# Changing a minibinder against a Bdellovibrionales Rieske protein

The target is a Rieske (2Fe-2S) protein from a Bdellovibrionales bacterium.

Target sequence: MPNFVKVAELDELNENAGLMVELEGEQVAIFLVDGKPLAVQDKCPHRGAPLSEGQRTGTVVRCPWHAAKFDLVTGKVLNPPARRDLHCYKAETRADGVYLSLERDATSNESSS

Starting binder sequence: MTEAEQFEQERWLRRQVENYRRRIAGFERQYRAAMRNRGSPEGREEAAKLRRILRRFRRHRRRLVRRYRELVRENAEIRRRR

Co-folded model of the target and the binder:
């Protein structure tokens, strides 16, 4: 059972900029997309650029240093120079804030059927 | 990045630096209000929360400012070579 931890107030999220939070020494970027929090590792797998500082268009973020793009829903790398997918984190908005699971998202966010 | 992407990134970073400045100012106002009530447990708890938020936002903004300045220097060199 995943343990969720409150990492931010709801008012800290906005539509355009990522929010970087630190949890247990890991840097996580949280983006608000159509009212849903999407969370991925903050460090670009190419050279460690902070993805929270990258321009977001829809569910795609562009790395601020070398323009690699990633799908925030799946974590998939979309183009060079990055060659590895992002680790994703489960994120929830609740009435009192934004929560992250301490476990990396090794499971789908989709409902089991 | 292409030169056009470098100039676009510069504009994006400038906007984010200003966005963070405004948000930090808002949290600073809330922090001062919480500190006026620090005689209560509720006021102290709120002040501690806001101190943590401000530390995070100020650190992030400093990183953005540093990168913005670096990119401005790079882009100025590109413009001079043109």
């Amino acid at each position: 059972m995943p343990n969720f931890v409150k990492v931010a107030e709801l008012d800290e999220l906005n539509e355009n900029a990522g929010l970087m939070v630190e949890l247990e020494g890991e840097q996580v970027a949280i983006f608000l997309v159509d009212g849903k929090p999407l969370a991925v590792q903050d460090k670009c797998p190419h050279r460690g650029a902070p993805l929270s500082e990258g321009q977001r268009t829809g569910t795609v973020v562009r790395c601020p240093w070398h323009a690699a793009k990633f799908d925030l829903v799946t974590g998939k790398v979309l183009n060079p120079p990055a060659r590895r997918d992002l680790h994703c984190y489960k994120a929830e908005t609740r009435a009192d804030g934004v929560y992250l699971s301490l476990e990396r998202d090794a499971t789908s966010n989709e409902s089991s059927s | 990045m292409t030169e056009a992407e470098q100039f676009e990134q510069e504009r994006w970073l400038r906007r984010q630096v200003e966005n963070y400045r405004r948000r930090i100012a808002g949290f600073e106002r809330q922090y001062r209000a919480a500190m006026r009530n620090r005689g209560s447990p509720e006021g102290r708890e709120e002040a501690a929360k806001l101190r943590r938020i401000l530390r995070r936002f100020r650190r992030h903004r400093r990183r953005l400012v540093r990168r913005y300045r670096e990119l401005v220097r790079e882009n100025a060199e590109i413009r001079r070579r043109r």

Every structure and binding effect described here is a computed prediction, not an experimental measurement.

Round 1. Lys49Arg/Arg63Ile, when placed in the starting binder's second helix, leaves predicted binding about where it was. Lys49 forms a salt bridge with target Glu9, and Arg63 with target Glu53. Arginine keeps the charge at 49 while isoleucine removes it at 63, but the variant's placement is too uncertain to explain the tie. The starting design stays.

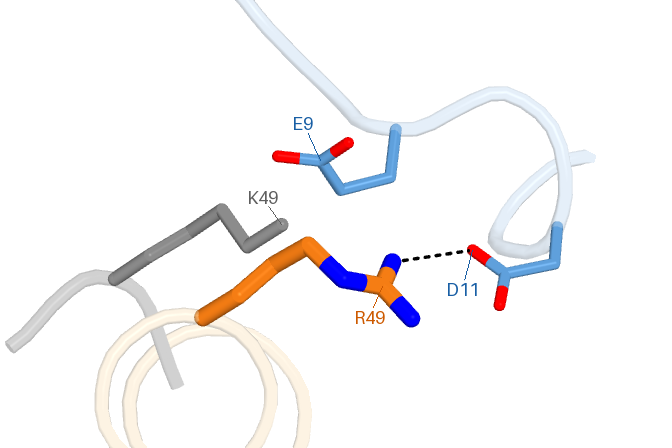
Lys49Arg near target Glu9 and Asp11, with the old side chain gray, the new one orange and target residues blue. The close-ups each come from a single predicted structure, whose polar contacts are dashed; the description keeps to bonds found in a majority of the models.

Round 2. The Arg23Gln/Lys49Glu mutant should bind less avidly than the starting design. Arg23, in the first helix, donates a hydrogen bond to the backbone of target Glu12. No reliable pose emerges, but losing that arginine and setting a negative charge beside target Glu9 could both hurt on an acidic surface. Neither change is kept.

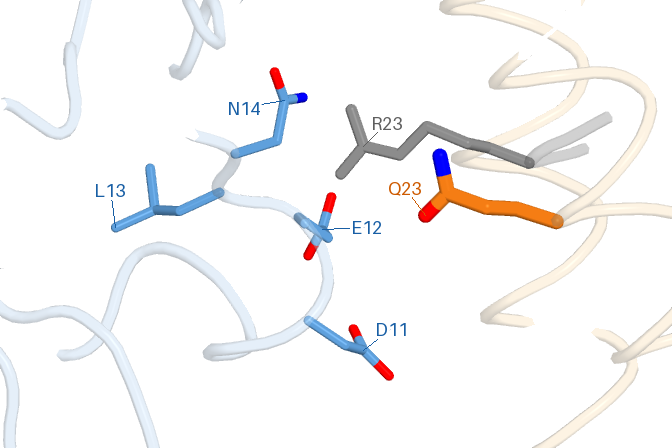
Arg23Gln with target Asp11, Glu12, Leu13 and Asn14.

Round 3. Ile53Leu/Arg67Gln is worth a look, because it impairs predicted binding. In the second helix, Ile53 rests against target Glu12 and Arg67 against target Trp65. Leucine branches differently, and glutamine lacks the positive charge that can favor an aromatic ring. Either might matter, though the new contacts are unclear, and the pair is dropped.

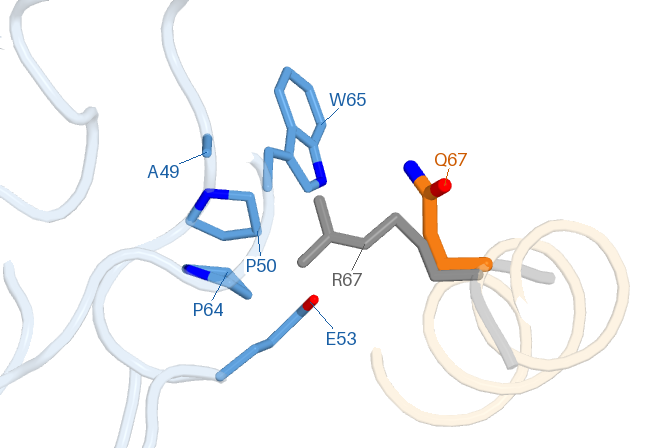
Arg67Gln, laid onto the earlier design's pose, near target Glu53, Pro64 and Trp65.

Round 4. The Glu8Lys/Arg59Ser variant is thought to leave the binder less able to bind. Glu8, in the first helix, pairs with target Arg62, and Arg59, in the second, with target Glu22. The variant has no dependable pose, but one change turns attraction into likely repulsion and the other removes a charged partner. The starting design remains.

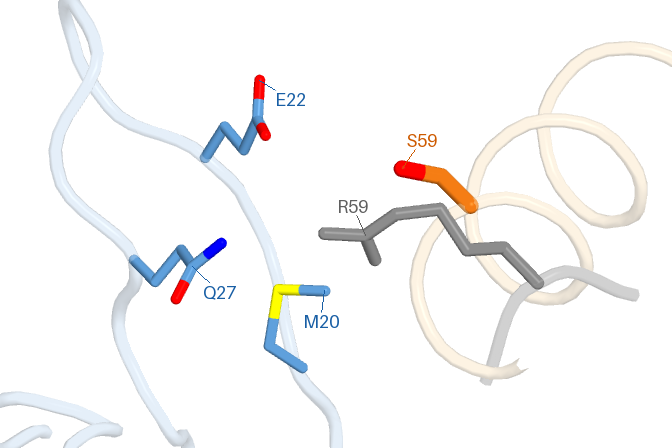
Arg59Ser with target Met20, Glu22 and Gln27.

Round 5. Once Trp12His/Asn19Glu is made in the first helix, the predicted interaction is greatly strengthened. Trp12 lies against target Gly54 and Gln55. The smaller histidine keeps that packing and adds hydrogen bonds to the backbone of target Glu53 and Gln55. Asn19 has no steady partner, whereas Glu19 hydrogen-bonds to target Asn14 and touches Asn16. Elsewhere, binder Phe27 gains contact with target Asp11. Better polar pairing probably helps, though neither change can be credited alone. Both carry forward in the best design so far.

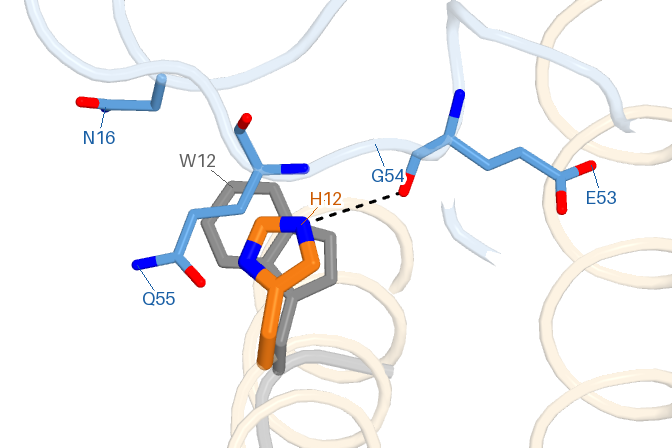
Trp12His with target Asn16, Glu53, Gly54 and Gln55.

Round 6. Variant Gln9Phe/Arg29Ala, both changes in the first helix, shows a loss in predicted affinity. Gln9 sits against target Pro64, and phenylalanine extends that contact to target Arg62. Position 29 has no steady contact before or after. These contacts do not explain the loss, and the variant is set aside.

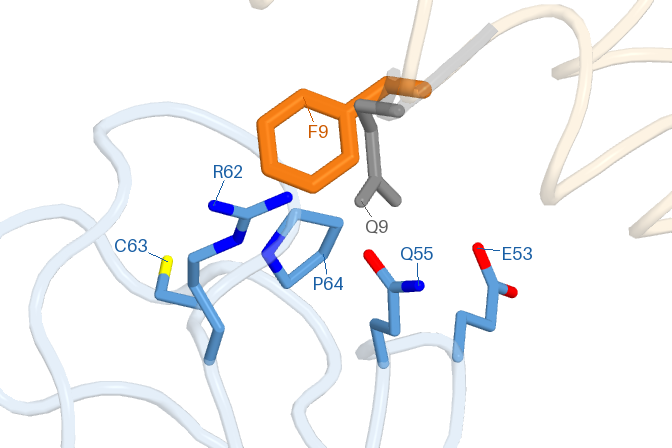
Gln9Phe near target Arg62, Cys63 and Pro64.

Round 7. Phe27Leu/Arg67Tyr, when placed in the best design so far, shifts predicted binding very unfavorably. It takes away the first-helix ring that meets target Asp11 and the second-helix arginine that lies on target Trp65. A smaller side chain at 27 or an uncharged one at 67 may fit poorly, but the modelled complex is too uncertain to tell. Both original residues stay.

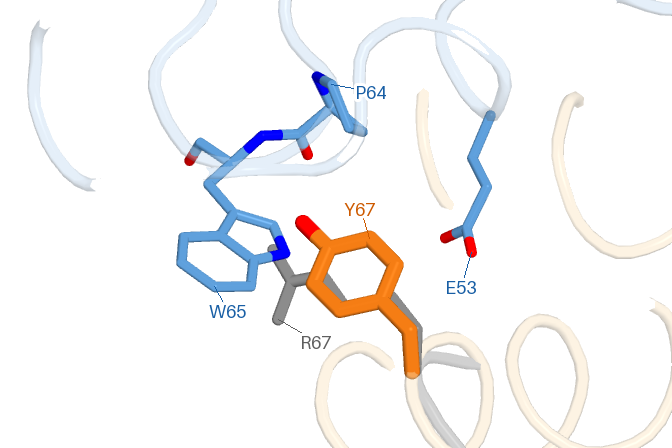
Arg67Tyr, laid onto the earlier design's pose, with target Glu53, Pro64 and Trp65.

Round 8. The Gln9Phe/Glu19Leu mutant should bind much less avidly than the best design so far, and it cannot be placed with confidence. Both changes make the first helix more hydrophobic. Leucine cannot supply Glu19's hydrogen bond to target Asn14, which may be why this pair fares worse than round 6, with the same phenylalanine replacing the glutamine beside target Pro64. It is discarded.

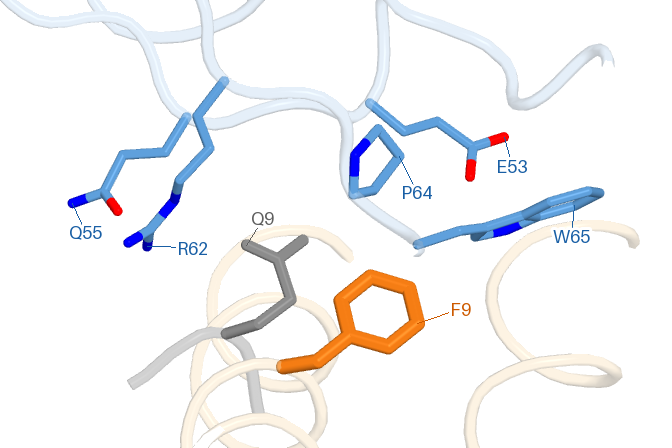
Gln9Phe near target Arg62, Pro64 and Trp65.

Round 9. Gln16Glu/His60Trp is worth a look, because it sharply impairs predicted binding. Gln16, in the first helix, only grazes target Asn16 and Ala17. His60, in the second, nestles against target Met20 and hydrogen-bonds to its backbone. Tryptophan may be too bulky there, or the added negative charge unwelcome, but there is no trustworthy pose to check. Neither change is adopted.

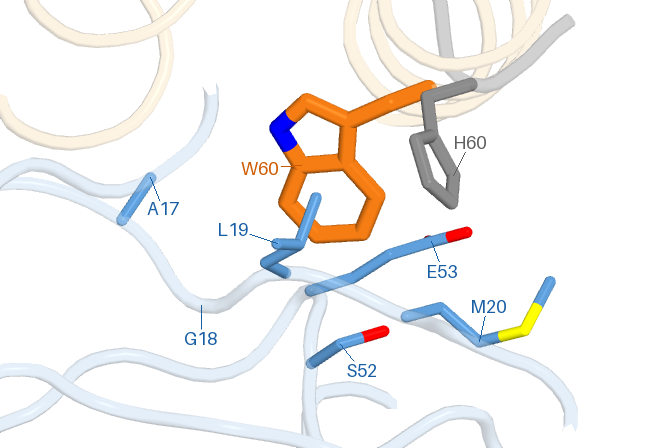
His60Trp near target Gly18, Leu19 and Met20.

Round 10. The Glu5Leu/Glu8Asp variant is thought to leave the binder better able to bind. Early in the first helix, position 5 brushes target Arg62 and Ala67 both before and after, and the shorter Asp8 retains the salt bridge to target Arg62. Binder Gln9 gains hydrogen bonds to the backbone of target Cys63 and Pro64, while binder Met1 and Arg56 lose some packing. The helix may be settling more snugly against the target loop. Both changes join the best design so far.

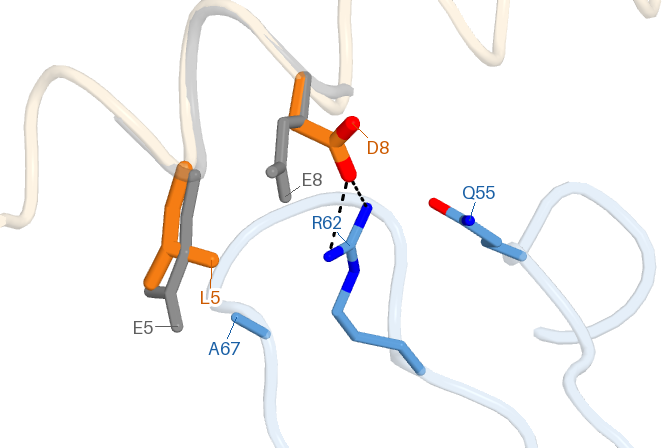
Glu8Asp and Glu5Leu with target Gln55, Arg62 and Ala67.

Round 11. Once Arg23Thr/Ile53Tyr is made, the predicted interaction is badly undermined. Arg23 reaches from the first helix to the backbone of target Asp11 and Glu12, and Ile53 packs from the second against target Glu9 and Glu12. Threonine is probably too short for that reach, and tyrosine may crowd the site, though no convincing pose confirms either idea. The pair is dropped.

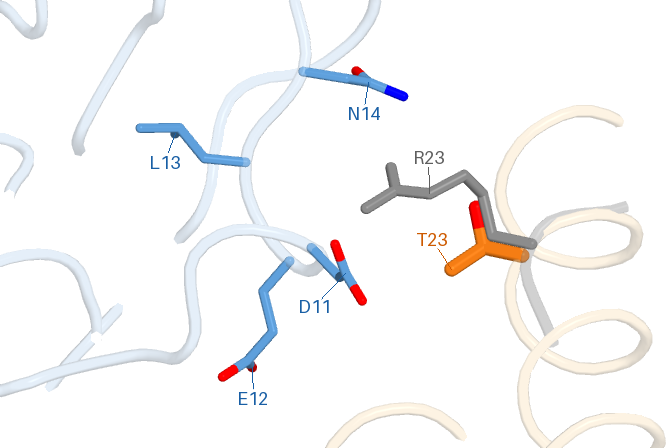
Arg23Thr, laid onto the earlier design's pose, with target Asp11, Glu12, Leu13 and Asn14.

Round 12. Variant Gln9Phe/Leu50Tyr shows a gain in predicted affinity. Phe9 gives up glutamine's backbone hydrogen bonds but spreads across target Arg62, Pro64, Trp65 and Ala67. In the second helix, Leu50 has no steady contact, whereas Tyr50 packs against target Asp11 and hydrogen-bonds to it. Binder Lys49 gains a salt bridge to that aspartate, while binder Gln16 and Tyr20 lose backbone hydrogen bonds to the target. Phe9 also appears in the losses of rounds 6 and 8, so its new partner or the round 10 changes may make the difference. Both changes carry forward.

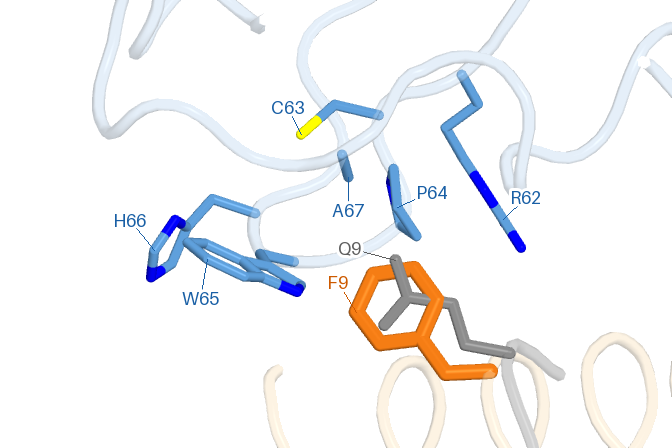
Gln9Phe with target Arg62, Pro64, Trp65 and Ala67.

Round 13. Leu5Asp/Asp8Glu, when placed in the best design so far, shifts predicted binding unfavorably. Leu5 by now packs against target Ala67. Asp5 instead takes over the salt bridge to target Arg62, and Glu8 hydrogen-bonds to target Gln55. Binder Phe9 loses target Trp65, and binder His12 loses its hydrogen bond to the Gln55 backbone. The rearranged charges seem to unsettle their neighbors, and the variant is not kept.

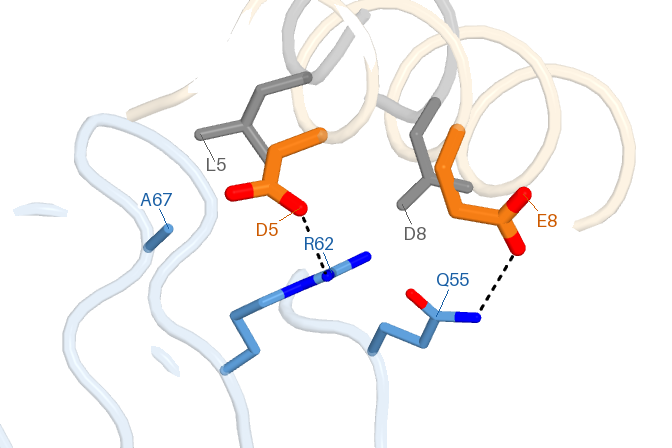
Asp8Glu and Leu5Asp with target Gln55, Arg62 and Ala67.

Round 14. The Asp8Glu/Leu64Tyr mutant should bind far less avidly than the best design so far. Glu8 still pairs with target Arg62. In the second helix, Tyr64 keeps leucine's packing on target Glu53 and adds a hydrogen bond to the backbone of target Ser52. Binder His12 again loses its bond to the Gln55 backbone, hinting that the longer acid suits this design poorly, but the contacts hardly explain so large a drop. Asp8 and Leu64 stay.

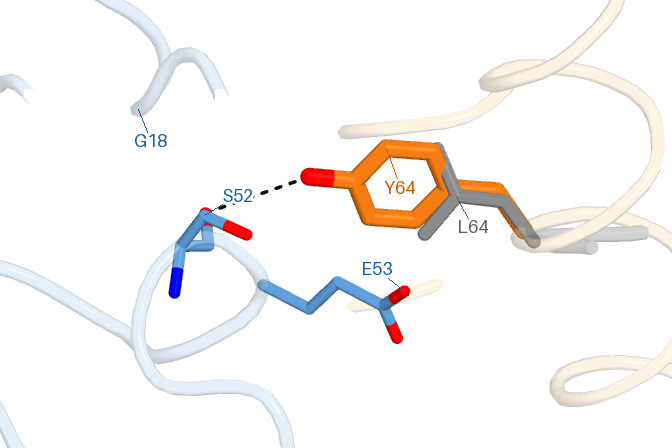
Leu64Tyr with target Gly18, Ser52 and Glu53.

Round 15. Ile53His/Arg56Asn is worth a look, because it severely impairs predicted binding. Both second-helix residues contact target Glu12, and Arg56 forms a salt bridge with it while hydrogen-bonding to the backbone of target Val7. The new pose is unresolved, but asparagine lacks arginine's charge and reach, and histidine may pack less well than isoleucine. Neither is retained.

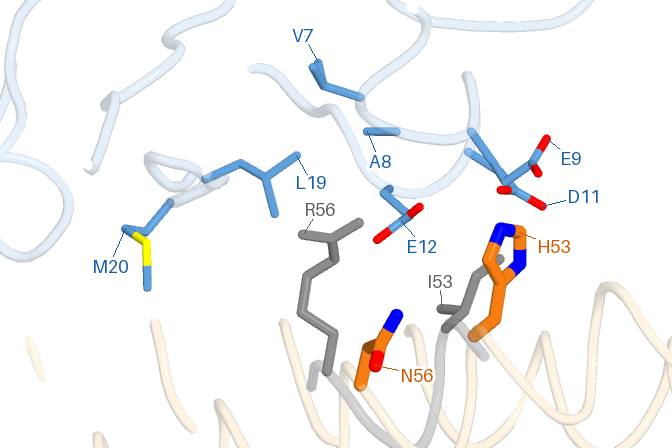
Ile53His and Arg56Asn near target Val7, Glu9 and Glu12.

Round 16. The Phe27Val/Arg56Lys variant is thought to leave the binder much less able to bind. Val27 no longer holds contact with target Asp11. Lys56 preserves the salt bridge to target Glu12 but loses the packing there and the hydrogen bond to target Val7. Binder Arg23, Arg52 and His60 also shed contacts. Charge alone seems insufficient at 56, although the missing ring at 27 may be responsible. The pair is set aside.

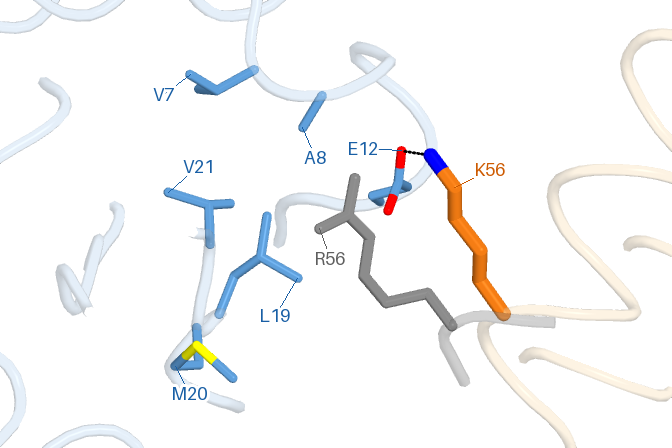
Arg56Lys near target Val7, Glu12 and Leu19.

Round 17. Once Arg62Ala/Leu64Tyr is made in the second helix, the predicted interaction is undermined. Binder position 62 has no steady contact either way, and Tyr64 packs against target Glu53 as leucine does. Binder His60 loses its packing on target Met20. Together with round 14, this suggests that tyrosine fits poorly at 64, though it is never tested alone. Neither change is kept.

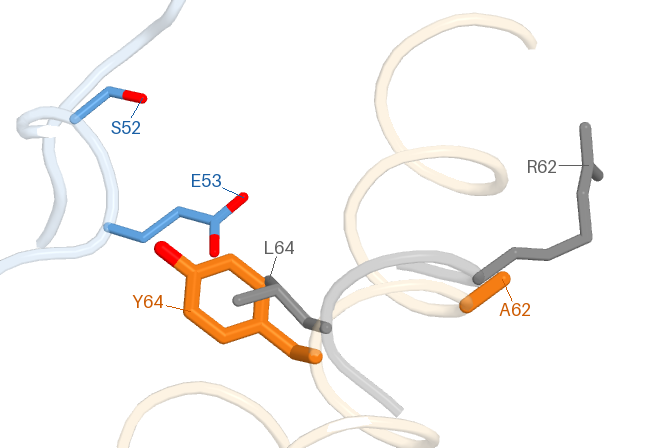
Leu64Tyr and Arg62Ala with target Ser52 and Glu53.

The best design overall comes from round 12 and carries Glu5Leu/Glu8Asp/Gln9Phe/Trp12His/Asn19Glu/Leu50Tyr. It is predicted to bind far better than the starting design, with a confidently modelled interface.

Final binder sequence: MTEALQFDFERHLRRQVEEYRRRIAGFERQYRAAMRNRGSPEGREEAAKYRRILRRFRRHRRRLVRRYRELVRENAEIRRRR

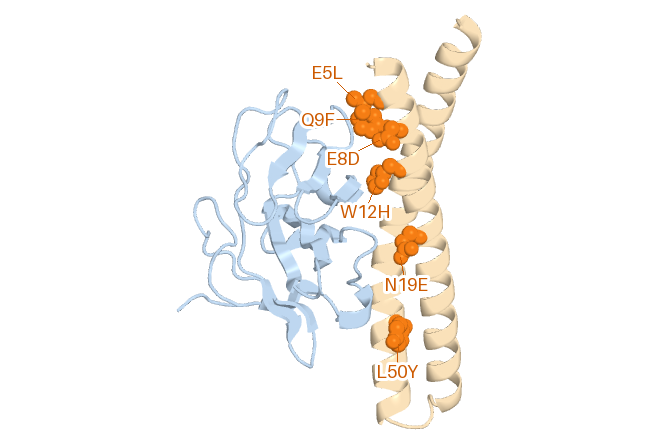
The whole final complex, with the target pale blue, the binder pale orange and side chains that differ from the start as orange spheres.

Because every change comes in a pair, the lessons for single positions are inferences. Along the binder's first helix, the predictions favor leucine at 5 against target Ala67, a short acid at 8 for target Arg62, and, in this setting, an aromatic ring at 9 over target Pro64 and Trp65. They also favor hydrogen-bonding side chains: histidine at 12 for the target backbone from Glu53 to Gln55, and glutamate at 19 for target Asn14.

At the target's acidic patch of Glu9, Asp11 and Glu12, the predictions favor long, positive side chains, namely binder Arg23, Lys49, Arg52 and Arg56, with packing from Phe27, Tyr50 and Ile53. Farther along the second helix, they favor keeping His60 against target Met20, Leu64 against target Glu53, and Arg67 to engage both target Glu53 and Trp65.

The predictions argue against reversing the charge at binder position 8 or 49, replacing the arginines at 23, 56 or 67, shrinking Phe27, exchanging Ile53, and putting larger rings at 60 or 64. They also give reason to distrust a new contact that comes at the expense of its neighbors.